# Nanobody design against a core-binding (CB) domain-containing protein from Actinomycetes

Target sequence: MTYLATILQSFFTDYVHTQRSLSANTIASYRDTWRIFIKHLTTLNRVCADELRLDHLDRATVTGFLAYLRDVRANTAATRNHRLTAIRSLLAYALPDHPEYAETIRQILSIRPSKTATPTLAYLSEEGTDAGLGDI

Starting nanobody, numbered sequentially along the chain: QVQLVESGGGLVQAGGTLKLSCAASGSISSFVLVAWYRQAPGKQRELVASIDYLDDTNYADSVKGRFTISKDNAENTLYLRMNSLKPEDTAVYYCKATLILGDVKYDYWGQGTQVTVSS

Structure prediction before any mutation:
């Protein structure tokens, strides 16, 4: 049984720097998202962060987090979509080594991004308009 | 139905301290956000402080450093400790609780408690 903390450590120390060449700002945003999402998971499951596992995630947990971001944190649709991408990116990273969670990951990937304020032409928006994932 | 009952208001001299309480009829841990608002005569109701279910707090600039919001999940009670009170803090103070079910937000309000700060 692999703990979520181990996956997070590998994701942030290896994957985002070496395999994806993400910007420093994107990496920082992903860390902030996961910091908040870890608090969400620990609160819901009444466990410490080092006890979290991948099976603590499901569609309902992620949609509840997105509702909290919308209604309590007052995050914009663009910000909420970016935070969803941070969650999806880790899950996509974890999938090859954890195929037993493929259905859970598929359910989370079925969460549609929120509609943004500029729908007509998405010029060179590489992060906040990952609409292709919302169609899977 | 959720019921919220505020207490602890009253008359206090400038520079004084008060502690407001808000008792909830249900489990306070079920709310995604609990907050204190205030309304002075002739003004709109304004946020004073909030604390969410992840313990993230927010304060109005006018009260930062003087007021402290806290909650006690075991006692189902929200608190506001008000230090260094000023006459401009005079208002009716309201407790608010927010519940999210699915995609729908529900807000519940108490009836308020009067705080009067004399100079």
């Amino acid at each position: 049984m692999t703990y979520l903390a181990t996956i997070l450590q590998s994701f942030f120390t290896d994957y985002v720097h070496t395999q994806r060449s993400l910007s420093a700002n994107t990496i920082a945003s992903y860390r902030d998202t996961w910091r908040i999402f870890i608090k969400h998971l620990t609160t819901l499951n009444r466990v410490c962060a080092d006890e979290l596992r991948l099976d603590h995630l499901d569609r309902a947990t992620v949609t509840g987090f997105l509702a909290y971001l919308r209604d309590v944190r007052a995050n914009t649709a663009a910000t909420r979509n970016h935070r969803l991408t941070a969650i999806r990116s880790l899950l996509a990273y974890a999938l090859p080594d954890h195929p037993e969670y493929a259905e859970t990951i598929r359910q989370i990937l079925s969460i549609r991004p929120s509609k943004t304020a500029t729908p007509t032409l998405a010029y060179l928006s590489e992060e906040g308009t990952d609409a292709g994932l919302g169609d899977i | 139905q959720v019921q919220l009952v505020e207490s602890g208001g009253g008359l206090v001299q400038a520079g004084g301290t008060l502690k407001l309480s808000c008792a909830a009829s249900g489990s306070i841990s079920s709310f995604v956000l609990v907050a204190w608002y205030r309304q002075a005569p002739g003004k709109q109701r304004e946020l004073v402080a909030s604390i969410d279910y992840l313990d993230d707090t927010n304060y109005a600039d006018s009260v930062k450093g003087r007021f402290t919001i806290s909650k006690d999940n075991a006692e189902n009670t929200l608190y506001l400790r008000m230090n260094s009170l000023k006459p401009e803090d005079t208002a009716v103070y309201y407790c608010k609780a927010t519940l999210i079910l699915g995609d729908v937000k529900y807000d519940y309000w108490g009836q308020g408690t009067q705080v009067t700060v004399s100079s």

All structures and effects come from computational prediction and may differ from real binding.

## Round 1: S29T

Once S29T is introduced, the binder is predicted to bind about as tightly as before. In CDR1, S29 has no stable contact, whereas threonine hydrogen bonds to target R46. The added bond brings no evident benefit, and the starting design remains the baseline.

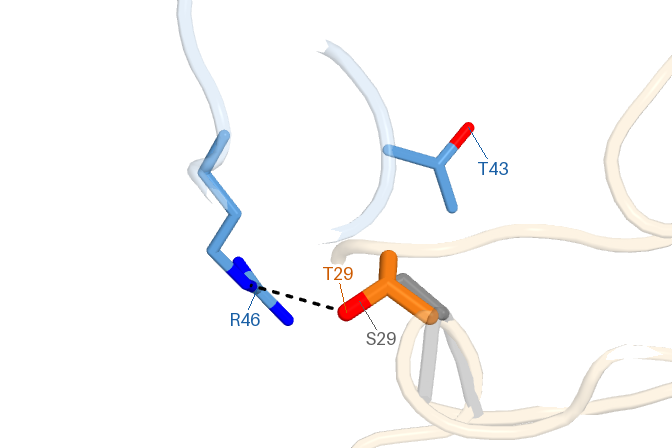
S29T near target T43 and R46, with the old binder superposed on the new pose (old side chain gray, new orange, target residues blue). Only one of the repeated predictions is pictured each time, with dashes for its possible hydrogen bonds; the description keeps to bonds found in a majority of the models.

## Round 2: S29T+Y53H

S29T+Y53H favors predicted binding and becomes the baseline. In CDR2, histidine keeps the tyrosine's hydrogen bond to target H40 and its packing on Y68, while other packing moves from H40 to T43. Binder T29 only grazes target T43 and R46. Elsewhere, binder I100 gains contact with target Y68, and binder D103 loses its salt bridge to target R70. Since S29T alone is neutral, the smaller ring at 53 probably supplies the gain, perhaps helped by T29.

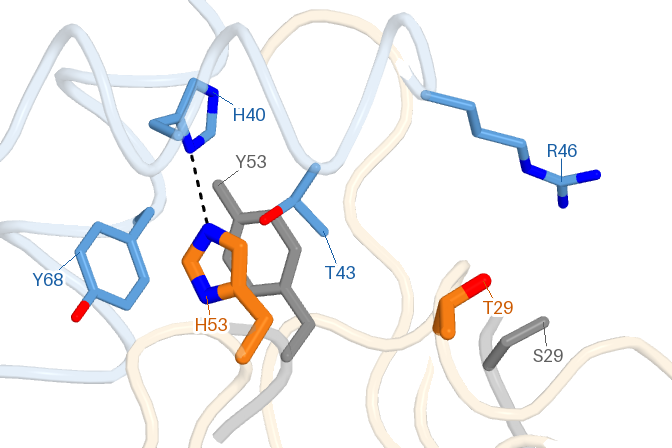
Y53H and S29T with target H40, T43, R46 and Y68.

## Round 3: V32L+G102Y

Here V32L+G102Y is examined. Predicted binding is greatly diminished, and no reliable binding mode emerges. In the baseline, CDR1 V32 rests against target Y68 and V72, and CDR3 G102 skims target T63, G64 and A67. Both replacements are larger, so either could crowd the target's helical surface.

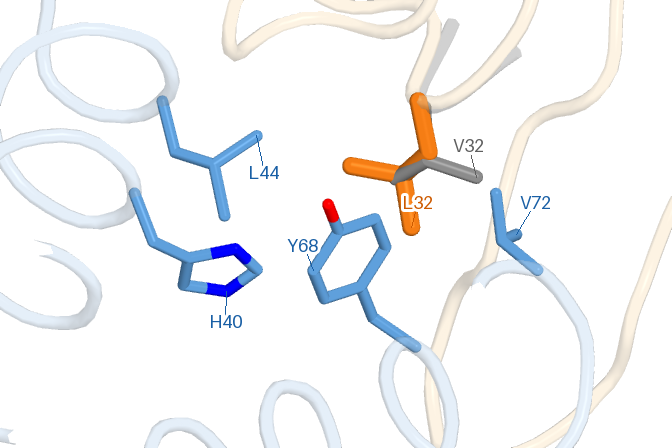
V32L with target H40, L44, Y68 and V72.

## Round 4: T98I

The outcome of T98I is a predicted gain in binding. In CDR3, T98 makes no lasting contact, but isoleucine packs against target V72. Exchanging a hydroxyl for hydrocarbon, with the branched shape retained, plausibly suits this nonpolar neighbor. T98I joins the baseline.

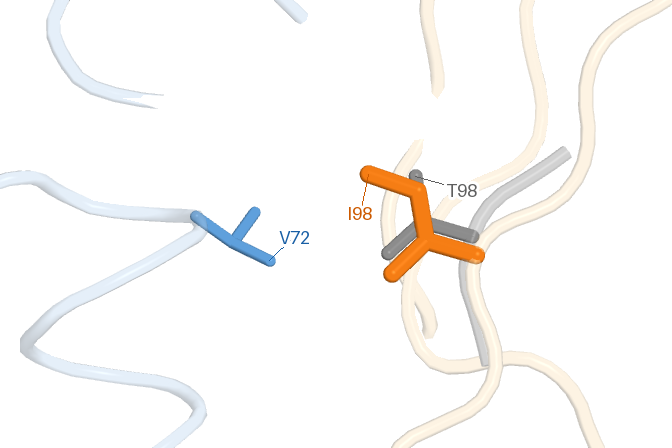
T98I with target V72.

## Round 5: G102P

The G102P variant looks like a much worse binder than the baseline in the model, which cannot place it with confidence. Binder G102 lies lightly against target A60, T63, G64 and A67. Proline adds bulk, removes the backbone NH and restricts the loop, any of which could prevent this close approach.

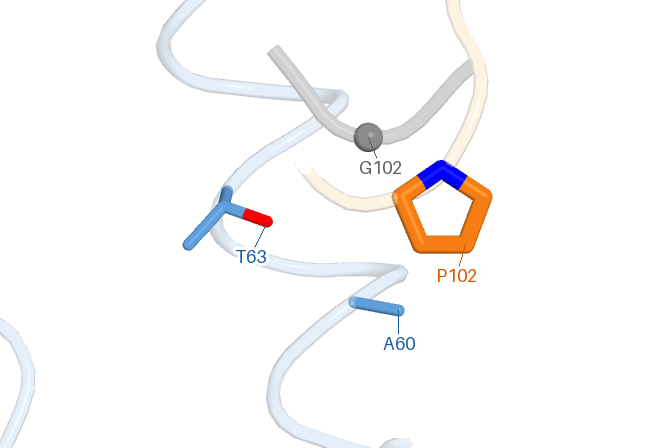
G102P with target A60 and T63.

## Round 6: S30Y+I100V

With S30Y+I100V, computed affinity falls far below the baseline, and the arrangement of the complex is uncertain. Tyrosine replaces the small CDR1 serine that hydrogen bonds to target R46, while valine shortens the CDR3 side chain covering target A67 and Y68. Crowding at one site or lost packing at the other could be responsible.

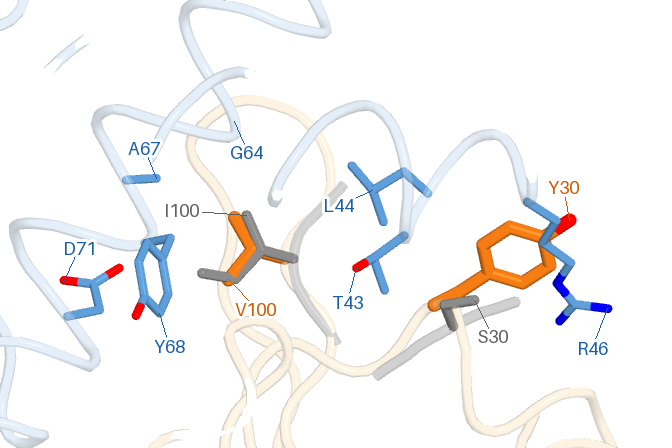
I100V and S30Y superposed on the earlier pose, with target T43, L44, R46, A67 and Y68.

## Round 7: L54I+K105D

Once L54I+K105D is introduced, the binder is predicted to be much weaker, with no dependable pose. CDR2 L54 normally packs on target K39, H40 and Y68 and makes a backbone hydrogen bond to K39. CDR3 K105 lies against target D71. Aspartate could repel D71, and isoleucine's earlier branch could fit poorly, but the two effects are not separated.

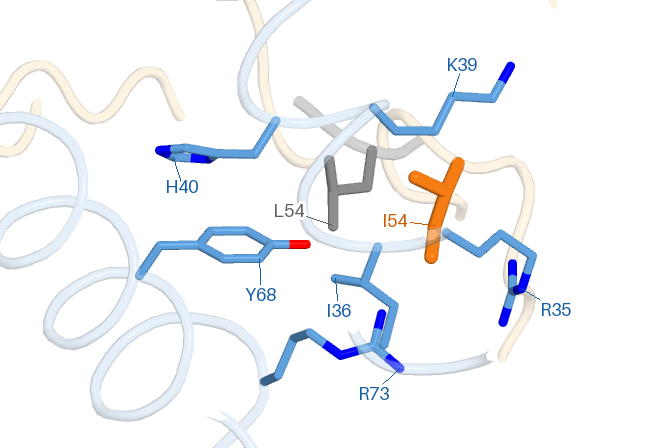
L54I with target I36, K39, H40 and Y68.

## Round 8: D52Y+G102L

D52Y+G102L disfavors binding in the model. CDR2 D52 hydrogen bonds to target Y68 and forms a salt bridge with R73, whereas tyrosine finds no stable partner. The binder docks differently: L102 leaves glycine's site for target F12, R31, W34 and R35, with a backbone hydrogen bond to R35. These contacts apparently fail to compensate for the original ones.

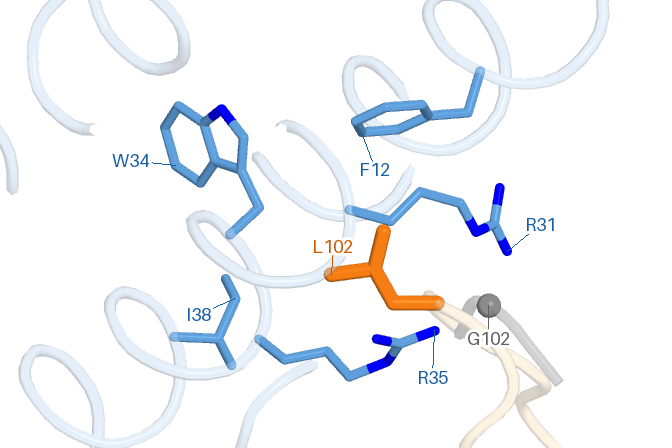
G102L with target F12, R31, W34 and R35, the old binder superposed on the new pose.

## Round 9: S50W+K105R

Here S50W+K105R is examined. Predicted binding is greatly enhanced, and the pair enters the baseline. In CDR2, S50 has no consistent contact, while tryptophan reaches target V72 and I136. Arginine turns the lysine's packing on target D71 into a salt bridge and also hydrogen bonds to the backbone of target D135. Binder I98 gains contact with target I136, although binder L54 loses its packing on target H40 and binder D103 its backbone hydrogen bond to target R70.

Both new side chains link a target helix to the C-terminal tail. This bridging may explain the gain, though neither mutation is tested alone.

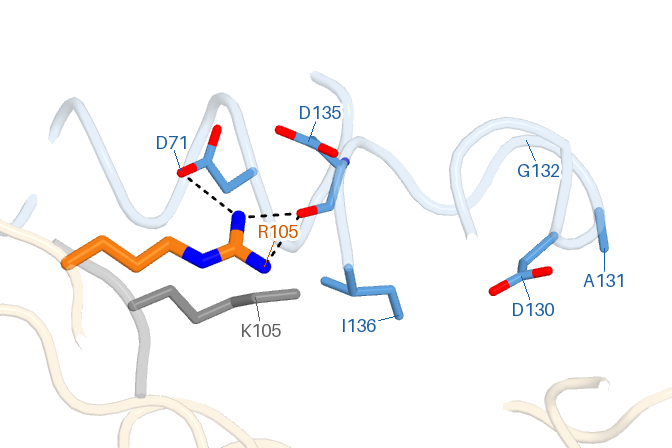
K105R with target D71, D135 and I136.

## Round 10: D52E+H53T

The outcome of D52E+H53T is a large predicted loss of binding. In the baseline, binder D52 engages target Y68 and R73, and binder H53 hydrogen bonds to target H40 while packing on T43, L44 and Y68. The variant settles elsewhere, with E52 against target A49 and T53 against target L8 and Q9. This pair of CDR2 positions appears to help set the binding orientation.

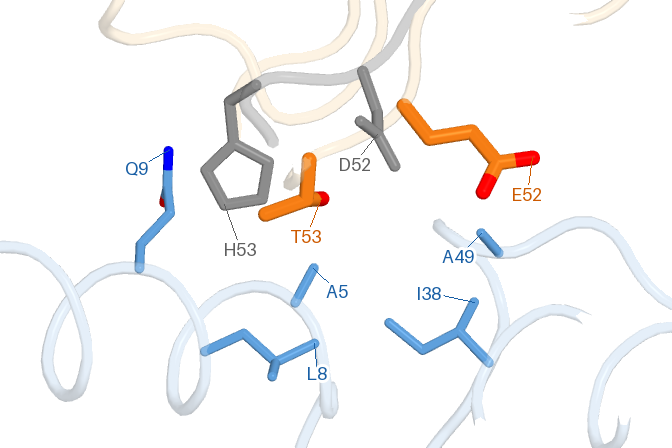
H53T and D52E with target L8, Q9 and A49, the old binder superposed on the new pose.

## Round 11: K96V

The K96V variant is modelled as a far worse binder than the baseline. K96, at the base of CDR3, only brushes target I136, and valine has no steady contact. Binder L33 and framework Y37 also lose their interactions with I136, and binder S30 loses its hydrogen bond to target R46. The lysine's charge or length may help position the target's tail, but its faint contact alone does not explain the loss.

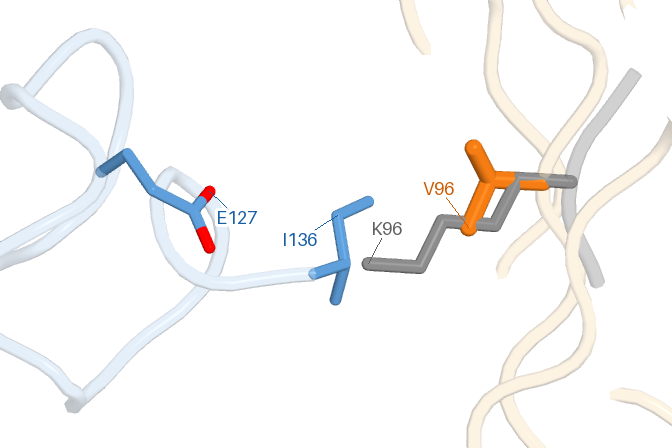
K96V with target E127 and I136.

## Round 12: L54S

With L54S, predicted affinity decreases relative to the baseline. Serine gives up leucine's packing on target Y68 and lies against I36 and K39, its backbone hydrogen bond moving from K39 to R35. The binder shifts and gains contacts, including a salt bridge from its D56 to target R35. However, binder S27 and T29 release target R46, and binder L33 leaves target I136. Leucine's nonpolar bulk probably keeps the interface in register.

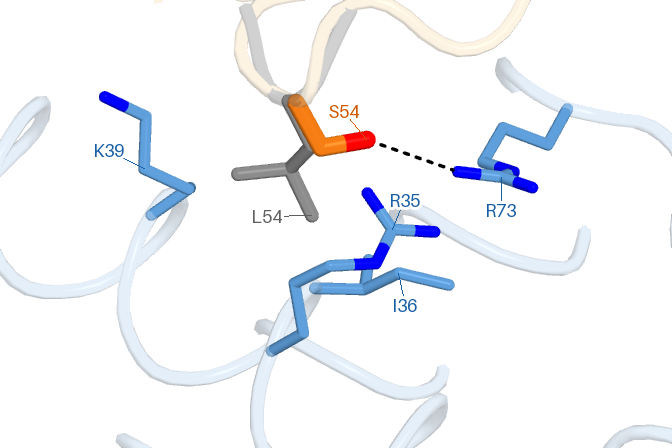
L54S with target R35, I36 and K39, the old binder superposed on the new pose.

## Round 13: T29D+I100K

Once T29D+I100K is introduced, the binder is expected to be far weaker, and its placement is unresolved. Binder T29 hydrogen bonds to target R46 in the baseline, and binder I100 covers target G64, A67 and Y68. Aspartate could in principle pair with R46, whereas lysine brings a charge to a largely nonpolar patch. I100K is thus a plausible but unproven cause.

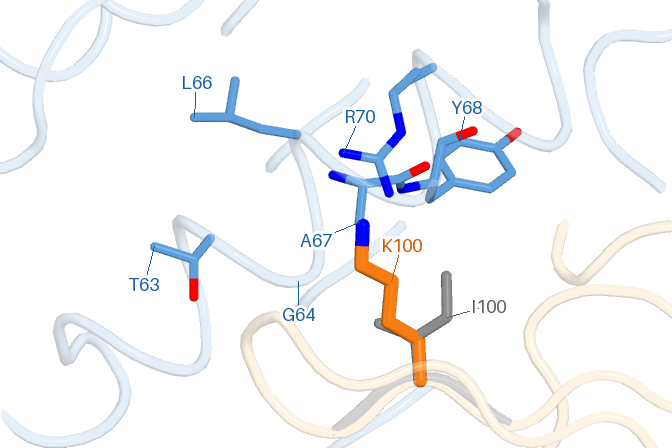
I100K superposed on the earlier pose, with target G64, A67 and Y68.

## Round 14: T29D+I98L

T29D+I98L strongly disfavors predicted binding. Binder D29 replaces threonine's hydrogen bond to target R46 with a salt bridge. Binder L98, however, loses isoleucine's packing on target I136 and only grazes V72, while binder H53 loses contact with target L44. Side-chain shape at 98 may matter, but T29D appears in two weakened variants and could also contribute.

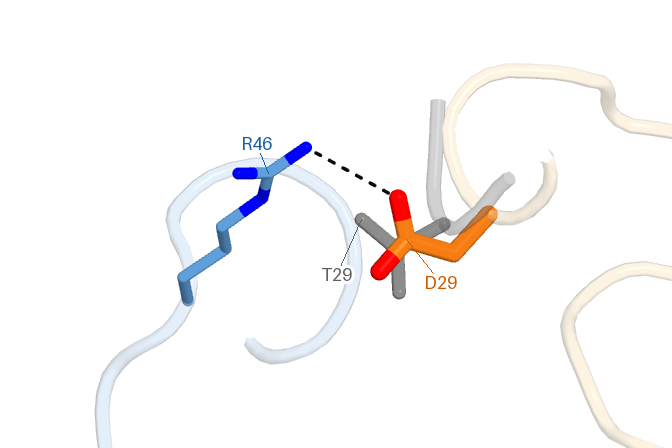
T29D with target R46.

## Round 15: D52E

Here D52E is examined alone. Predicted binding is sharply diminished, with no trustworthy pose. Glutamate preserves the charge but adds a methylene, probably misplacing the carboxylate that engages target Y68 and R73. This mutation could by itself account for the loss in round 10.

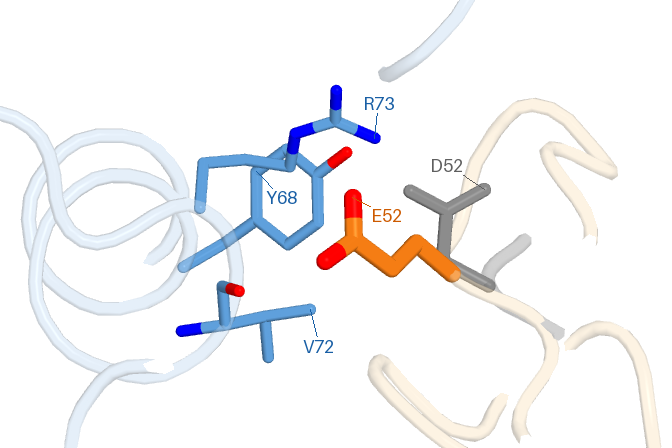
D52E superposed on the earlier pose, with target Y68, V72 and R73.

## Round 16: S30G+K96Q

The outcome of S30G+K96Q is a large loss of computed binding. Binder G30 lacks serine's hydrogen bond to target R46 and just touches L44, while binder Q96 loses lysine's light contact with target I136. Binder H53, D56 and I98 also lose packing on target L44, R73 and I136, respectively. The result fits a need for lysine at 96, as K96V suggests, although the missing hydroxyl may contribute.

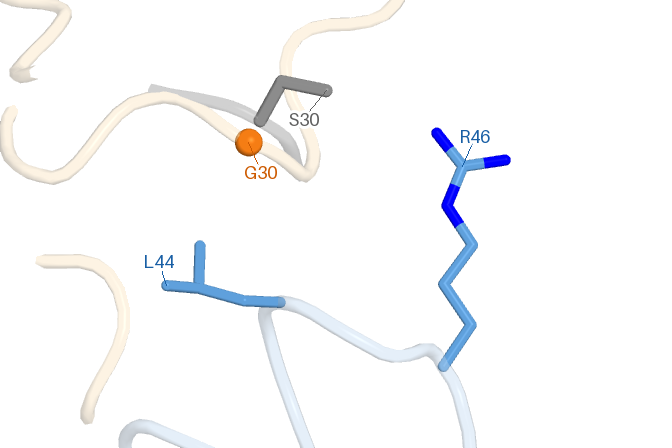
S30G with target L44 and R46.

## Round 17: N58K+R105F

The N58K+R105F variant looks much weaker than the baseline in the prediction. CDR2 N58 grazes target L133, and lysine holds no contact. Phenylalanine cannot reproduce arginine's bonds to target D71 and D135, and instead packs on A67 and Y68. The binder shifts, its D55 pairing with target K39 while its S27 and T29 lose target R46. Removing the arginine is the likelier cause, though it is not isolated.

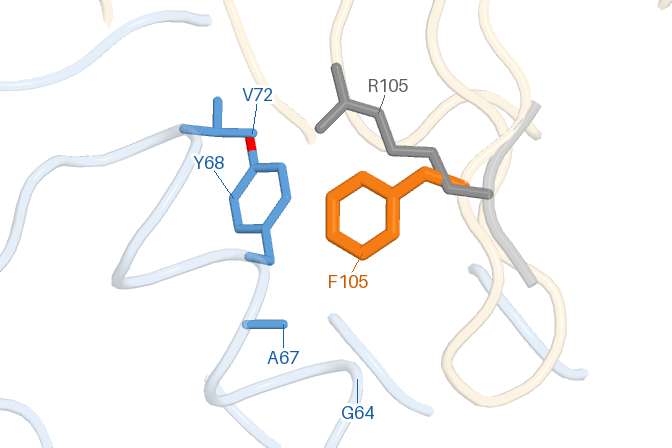
R105F with target G64, A67, Y68 and V72, the old binder superposed on the new pose.

## Final design and target preferences

The best design comes from round 9 and carries S29T+S50W+Y53H+T98I+K105R. It is predicted to bind far better than the starting nanobody, with a confidently modelled interface.

Final sequence: QVQLVESGGGLVQAGGTLKLSCAASGSITSFVLVAWYRQAPGKQRELVAWIDHLDDTNYADSVKGRFTISKDNAENTLYLRMNSLKPEDTAVYYCKAILILGDVRYDYWGQGTQVTVSS

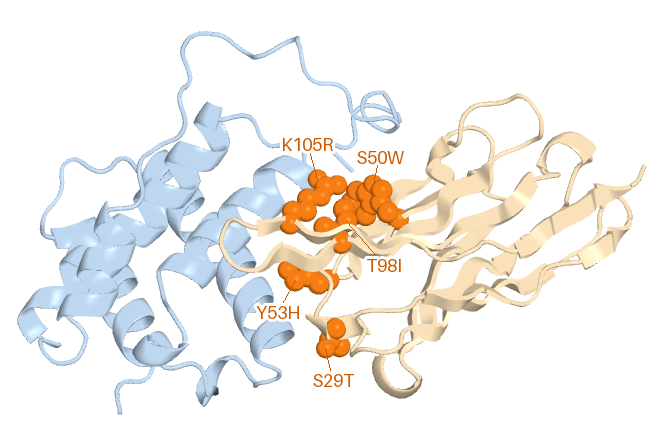
The final complex, with the target pale blue, the binder pale orange and the mutated side chains as orange spheres.

The predictions favor nonpolar coverage of target A67, Y68, V72 and I136, supplied by binder V32, L33, W50, I98 and I100. In CDR2, they favor the short acid D52 between target Y68 and R73, histidine at 53 against target H40, and leucine at 54 against target K39 and Y68.

Around this core, the favored design offers small hydroxyl side chains at 27, 29 and 30 to target R46, and arginine at 105 to target D71 and the D135 backbone. It retains lysine at 96 near the target's tail, and glycine at 102, whose backbone hydrogen bonds to that of target G64.

The clearest changes to avoid are glutamate at 52, serine at 54, valine at 96 and proline at 102. Paired mutations also caution against bulk at 30, 32 or 102, a shorter or charged side chain at 100, and loss of the positive charge at 105. A new salt bridge is not enough to improve predicted binding when established contacts are lost with it.